# Tuning an antibody against the ATP-cone domain of 2-phosphoglycerate kinase

The surface this antibody covers centers on a helix where three consecutive arginines lead into three consecutive tyrosines, with neighboring helices and loops forming the rim. It belongs to the ATP-cone domain of 2-phosphoglycerate kinase from Methanocaldococcus jannaschii.

Target sequence: NDIIVRGKSYEMPFSKGILARSLTAAGLKPSIAYRIAWDIYEMLKKENIRVIDKADLRRRVYYYLISKNYDEVAKKYLLWRMVLGRRP

Starting antibody Fv: VH: QVQLVQSGAEVKKPGSSVKVSCKASGYTFTDYMMNWVRQAPGQGLEYLGIIFPDSGYTNYNEKFKGRVTITADKSTSTAYMELSSLRSEDTAVYYCARSDLLLPSTGGALGVWGQGTMVTVSS VL: DVVMTQSPLSLPVTLGQPASISCRSSQSVSEDDPLAELYWFQQRPGQSPRRLIYQTSNRDSGVPDRFSGSGSGTDFTLKISRVEAEDVGVYYCMQQSGLLLTFGQGTKLEIK

Every structure and every verdict on binding here is computed rather than measured. Numbering is sequential along each chain, and antibody residues are marked heavy or light.

At the start, heavy Leu101 and Leu102 join light Leu35, Gln96, Gly98 and Leu99 around target Tyr63. Heavy Phe52 and Tyr57 cover target Ile66, while heavy Asp54 and light Glu37 form salt bridges with target Lys68 and Arg59, respectively. Each candidate is compared with the parent sequence, the best design up to that point.

## Heavy L102Y

The replacement modeled here is heavy L102Y, and it appears to impair binding. The original leucine, in CDR-H3, lies against target Tyr63 and Tyr64 while its backbone hydrogen-bonds to target Arg60. A rigid aromatic ring may fit there less well, but the variant has no reliable pose to confirm that. Leucine stays.

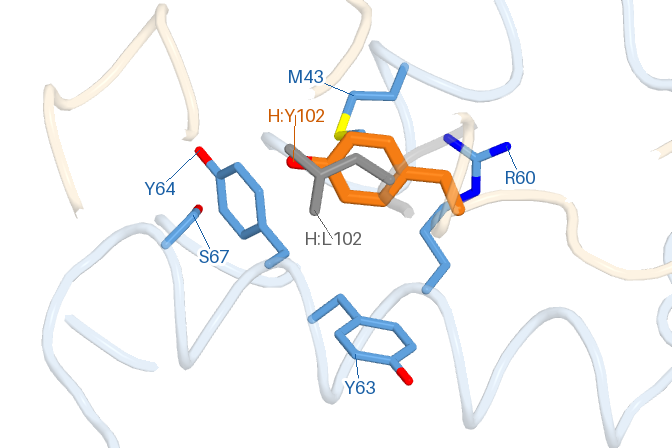
Heavy L102Y near target Arg60, Tyr63 and Tyr64, with the old side chain gray, the new one orange and target residues blue. Dashes in these pictures mark polar contacts in a single prediction; the text goes by what most predictions agree on, which may be fewer bonds.

## Heavy L101Y

With heavy L101Y, predicted binding weakens. This neighboring CDR-H3 leucine offers a nonpolar surface to target Tyr63. Tyrosine adds bulk and a hydroxyl, but the complex is too uncertain to show where they go, and the replacement is dropped.

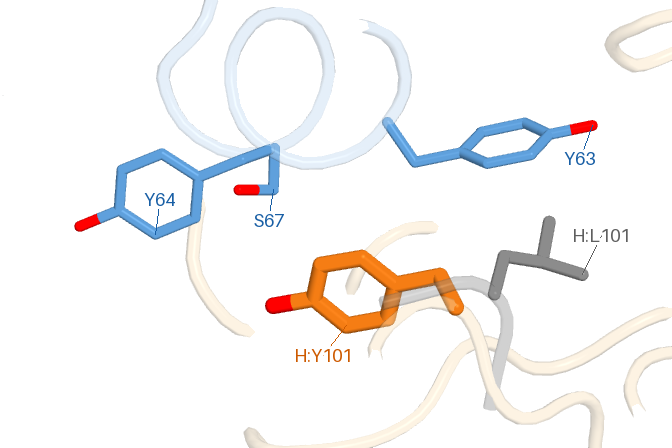
Heavy L101Y beside target Tyr63, Tyr64 and Ser67.

## Heavy P104E

With heavy P104E in place, the binder is predicted to underperform the parent sequence. The proline only grazes target Arg60, and the glutamate cannot be placed with confidence. Because proline restricts the backbone, its value may lie in shaping CDR-H3. It is kept.

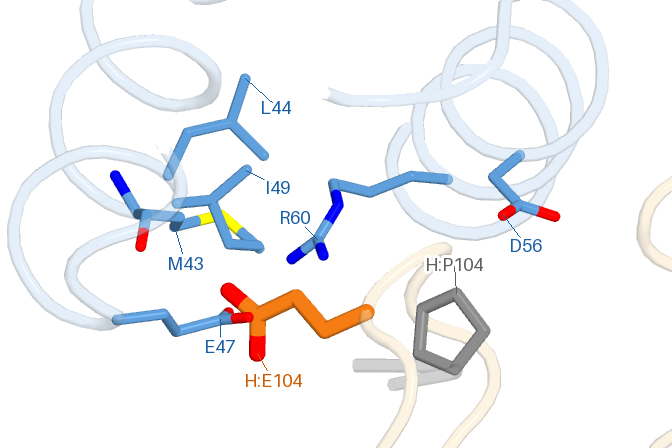
Heavy P104E laid onto the parent's pose, near target Glu47, Asp56 and Arg60.

## Heavy L101P + light P34F

When heavy L101P + light P34F is introduced, the modeled complex is weaker. The pair removes a leucine touching target Tyr63 and a CDR-L1 proline whose backbone hydrogen-bonds to target Arg59. Adding or removing proline can reshape a loop, but no dependable pose emerges and neither replacement can be singled out.

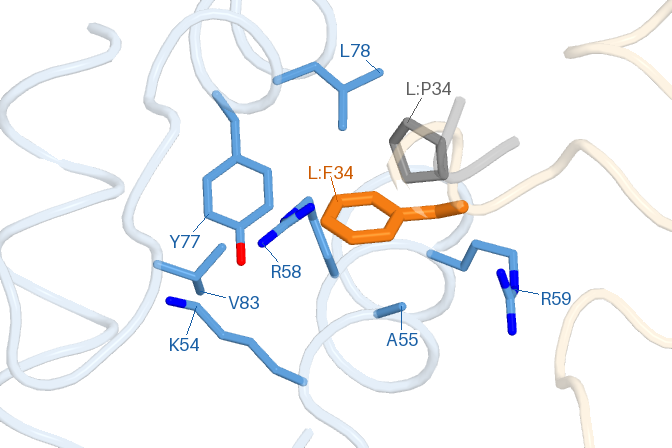
Light P34F laid onto the parent's pose, near target Ala55, Arg58, Arg59 and Leu78.

## Heavy F52M + light P34E

This candidate models heavy F52M + light P34E, which appears to impair binding. In the parent, heavy Phe52 of CDR-H2 rests against target Ile66 and Ser67, and light Pro34 makes its backbone bond to target Arg59. Both rings give way to flexible side chains whose contacts remain uncertain. The starting design is still the parent sequence.

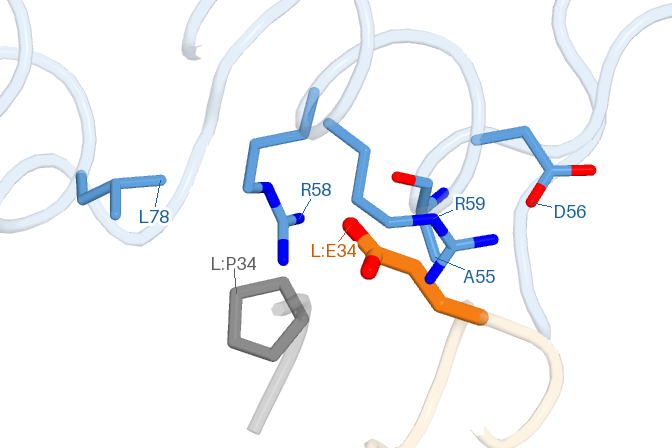
Light P34E laid onto the parent's pose, near target Asp56, Arg58 and Arg59.

## Heavy D54S

With heavy D54S, predicted binding improves. This CDR-H2 position gives up its salt bridge to target Lys68, and the smaller serine only brushes target Ser67. Elsewhere, heavy Pro104 gains contact with target Ile49.

A salt bridge does not always repay the cost of pulling water away from its charges, so a neutral residue may suit this edge better. The replacement is carried forward.

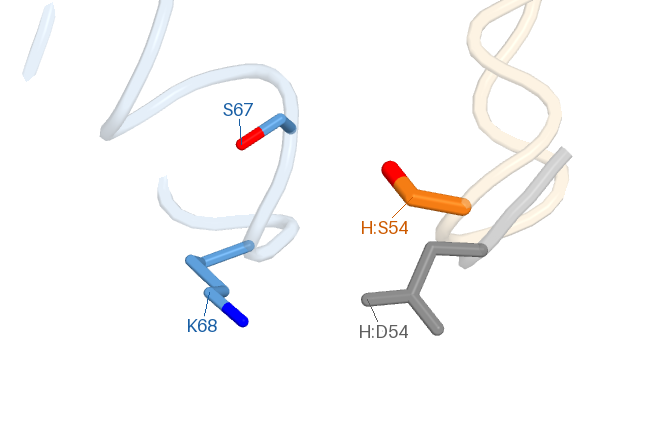
Heavy D54S beside target Ser67 and Lys68.

## Light E37L + light G98A

With light E37L + light G98A in place, the binder is predicted to outperform the parent sequence. In CDR-L1, the glutamate's salt bridge to target Arg59 becomes a leucine lying against the same residue, which is plausible because arginine has a hydrocarbon stem. In CDR-L3, alanine keeps glycine's backbone hydrogen bond to target Tyr63. Heavy Ser54 also gains a hydrogen bond to the backbone of target Ser67.

Both replacements join the parent sequence, though this comparison cannot divide the credit.

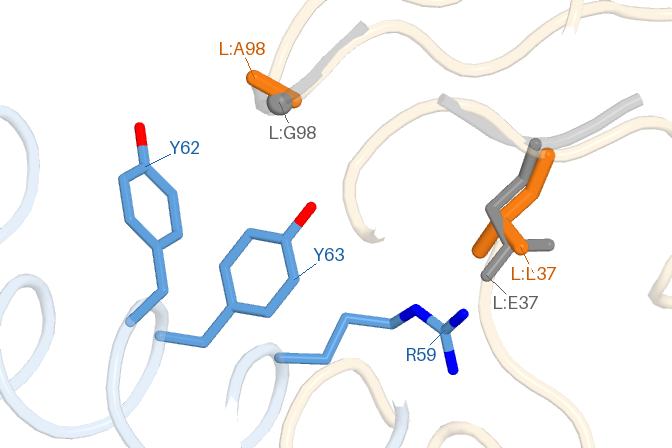
Light G98A and light E37L with target Arg59, Tyr62 and Tyr63.

## Heavy L101E + light D32F

When heavy L101E + light D32F is introduced, the computed complex is weaker. Glutamate still meets target Tyr63, as leucine did, and heavy Phe52 now reaches that tyrosine too. Light position 32, in CDR-L1, trades a marginal contact with target Arg58 for a ring against target Lys8.

The contacts alone do not explain the decline. Placing a charge in a nonpolar cluster could be costly, as could removing an acid near basic target residues. Neither replacement is kept.

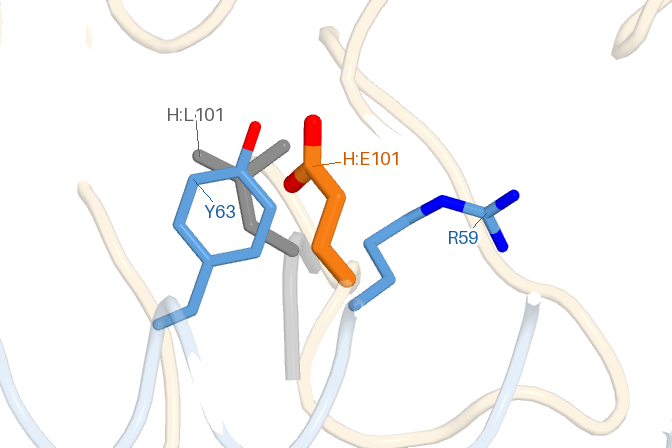
Heavy L101E beside target Arg59 and Tyr63.

## Light L37F

Here the modeled replacement is light L37F, and it appears to impair binding severely. Leucine sits against target Arg59, whereas the phenylalanine variant yields no trustworthy pose. Both are hydrophobic, so size or shape probably matters here. The parent keeps leucine.

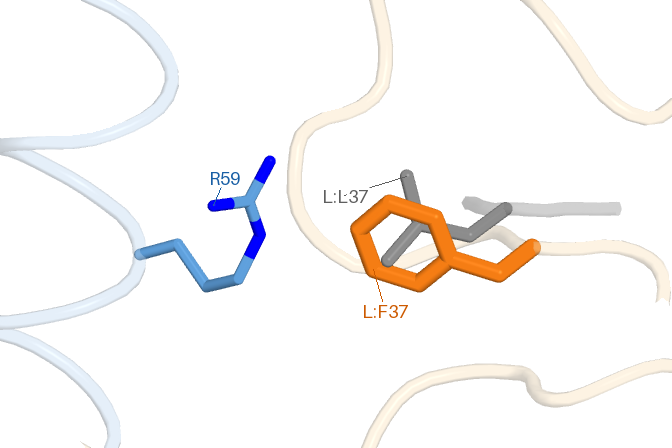
Light L37F next to target Arg59.

## Heavy Y57V + light L37D

With heavy Y57V + light L37D, predicted binding weakens sharply. The CDR-H2 tyrosine spans target Ile66 and Asp71, while valine meets target Asn69 instead. The short aspartate hardly reaches target Arg59, leucine's former partner, despite the opposite charge.

Heavy Ser54 also loses its bond to target Ser67, and light Pro34 its contact with target Arg58. Both chains seem to loosen their hold, and the pair is discarded.

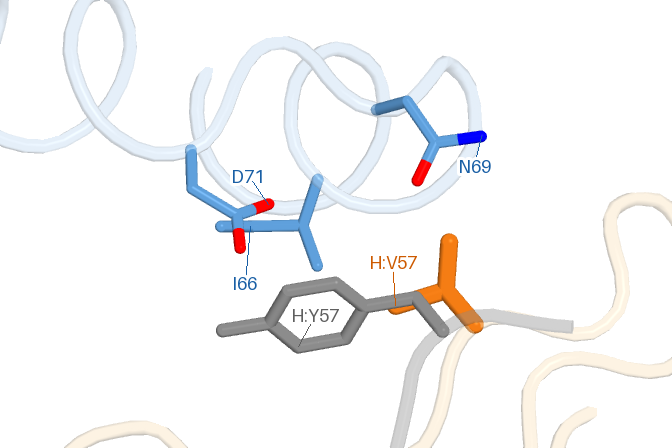
Heavy Y57V with target Ile66, Asn69 and Asp71.

## Heavy L103R

With heavy L103R in place, the binder is expected to outperform the parent sequence. Both leucine and arginine at this CDR-H3 position lie against target Glu47. Arginine preserves that contact while bringing a positive charge near the acid. Attraction is a reasonable explanation, although this model shows no salt bridge between them. The replacement is carried forward.

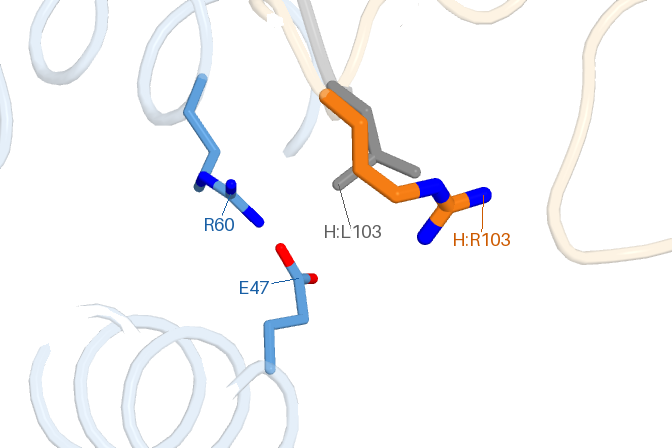
Heavy L103R near target Glu47 and Arg60.

## Heavy L102M

When heavy L102M is introduced, the predicted complex is about as tight as before. Methionine keeps leucine's contacts with target Tyr63 and Tyr64 but lacks the backbone bond to target Arg60. Heavy Arg103 now forms a salt bridge with target Glu47 while also approaching the like charge of target Arg60. These gains and losses may cancel, and leucine stays.

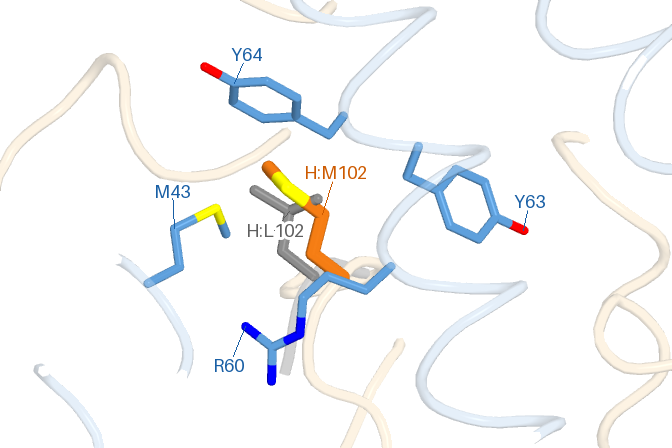
Heavy L102M among target Met43, Arg60, Tyr63 and Tyr64.

## Heavy F52Y + light A98G

What is modeled this time is heavy F52Y + light A98G, and it appears to impair binding. Tyrosine retains phenylalanine's contacts with target Ile66 and Ser67 and adds a hydrogen bond to the backbone of target Tyr63. Glycine keeps the backbone bond to target Tyr63 but loses the contact alanine makes with target Tyr62 in the current parent. Light Pro34 also parts from target Ala55.

The lost nonpolar contact may outweigh the new bond, though either replacement could be responsible. Both are dropped.

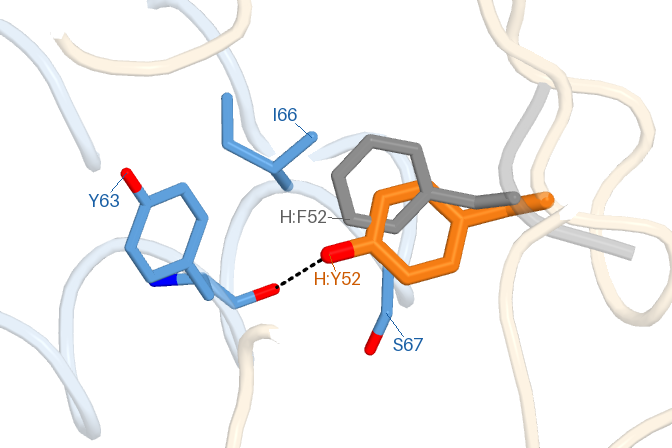
Heavy F52Y with target Tyr63, Ile66 and Ser67.

## Heavy Y57L + heavy P104G

With heavy Y57L + heavy P104G, computed binding weakens. Leucine preserves the tyrosine's contact with target Ile66 but not with Asp71. Heavy Pro104, which in this parent rests on target Asp56, becomes a glycine that merely skims target Glu47 and Arg60. Less coverage or a floppier CDR-H3 could account for the result, and the parent sequence stands.

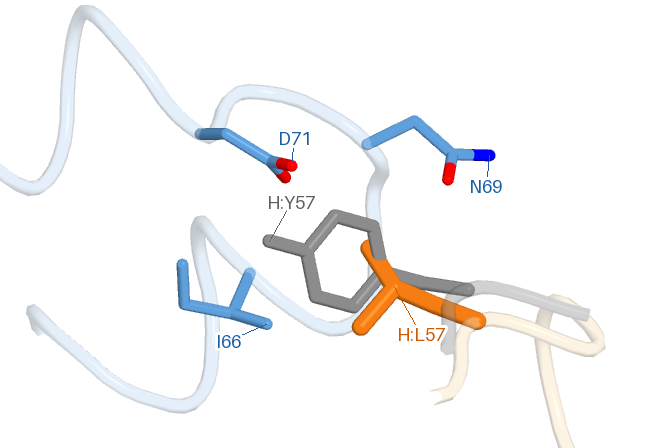
Heavy Y57L near target Ile66, Asn69 and Asp71.

## Heavy F52N + heavy P104I

With heavy F52N + heavy P104I in place, the binder is predicted to fall far short of the parent sequence. Asparagine exchanges the ring's contact with target Ile66 and Ser67 for a hydrogen bond to the Ile66 backbone. Isoleucine meets target Arg59, where proline met Asp56.

Light Leu35 also gains contact with target Arg59, but heavy Ser55 loses its bond to target Ser67 and light Pro34 leaves target Leu78. Such scattered changes suggest a shift across the interface, and the pair is not kept.

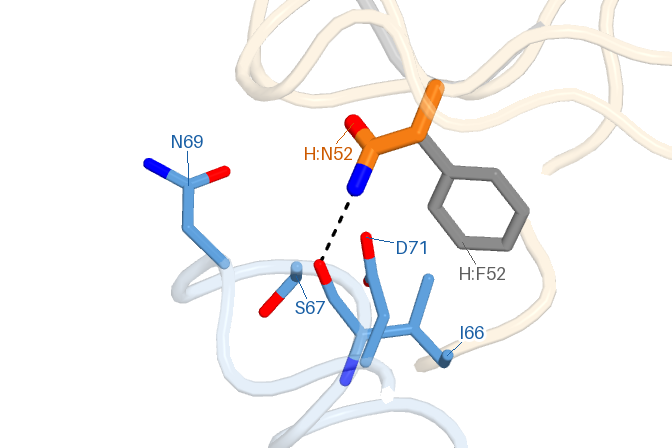
Heavy F52N, with the old binder laid onto the new pose, near target Ile66, Ser67, Asn69 and Asp71.

## Heavy L102W

When heavy L102W is introduced, the modeled complex is weaker. Tryptophan touches target Tyr63 and Ser67, giving up leucine's contact with target Tyr64 and its backbone bond to Arg60. Heavy Tyr57 gains a hydrogen bond to target Asp71, and heavy Arg103 a salt bridge to target Glu47, evidently without compensating. Since tyrosine also fares worse here and methionine is tolerated, the site seems to prefer a nonaromatic hydrophobic side chain.

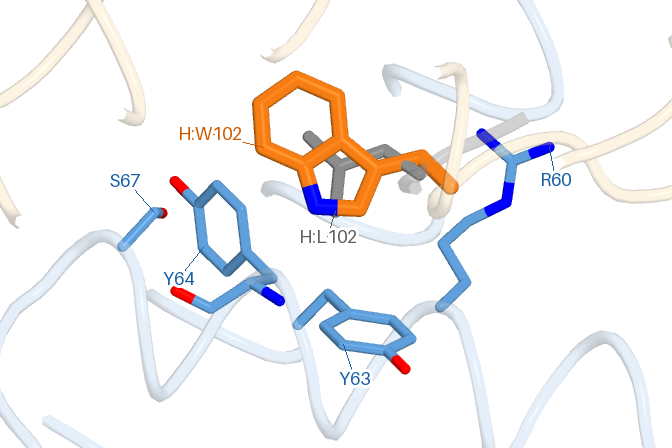
Heavy L102W with target Arg60, Tyr63, Tyr64 and Ser67.

## The resulting design

The best design carries heavy D54S + heavy L103R + light E37L + light G98A. Its predicted binding is far better than that of the start, and the modeled interface is moderately confident.

Final sequence: VH: QVQLVQSGAEVKKPGSSVKVSCKASGYTFTDYMMNWVRQAPGQGLEYLGIIFPSSGYTNYNEKFKGRVTITADKSTSTAYMELSSLRSEDTAVYYCARSDLLRPSTGGALGVWGQGTMVTVSS VL: DVVMTQSPLSLPVTLGQPASISCRSSQSVSEDDPLALLYWFQQRPGQSPRRLIYQTSNRDSGVPDRFSGSGSGTDFTLKISRVEAEDVGVYYCMQQSALLLTFGQGTKLEIK

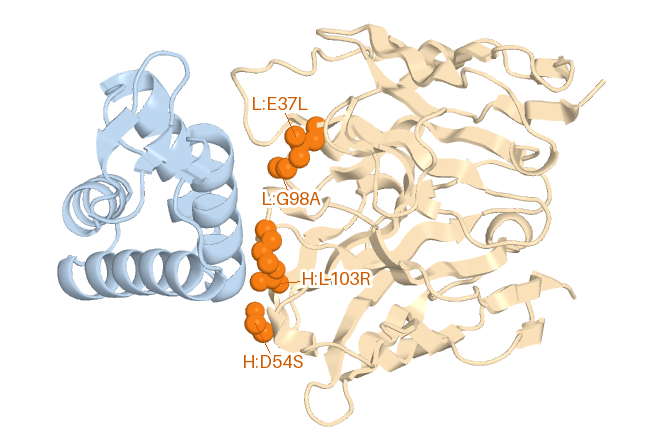
The whole final complex, with the target pale blue, the binder pale orange and the side chains that differ from the start as orange spheres.

## What this target wants from a binder

The predictions favor a largely aliphatic collar around target Tyr63 and its neighbors, built from heavy Leu101 and Leu102 and light Leu35 and Leu99. Light Gln96 and the backbone of light Ala98 add hydrogen bonds to that tyrosine. Methionine is acceptable at heavy 102.

Near target Ile66 and Ser67, the favored arrangement is aromatic heavy Phe52 and Tyr57, with small, neutral serines at heavy 54 and 55 bonding to the target backbone. Toward the other end of the helix, it is light Pro34 and Leu37 at target Arg59, proline at heavy 104, and a long, positive side chain at heavy 103 beside target Glu47. In the final model, acidic light Glu31 and Asp32 also pair with target Lys8.

The predictions argue against tyrosine at heavy 101, tyrosine or tryptophan at heavy 102, glutamate at heavy 104 and especially phenylalanine at light 37. Replacing heavy Phe52, heavy Tyr57 or light Pro34 also looks risky, though that evidence comes only from paired replacements. On this surface, an added hydrogen bond or salt bridge does not guarantee better predicted binding, particularly when close nonpolar contact is lost along the way.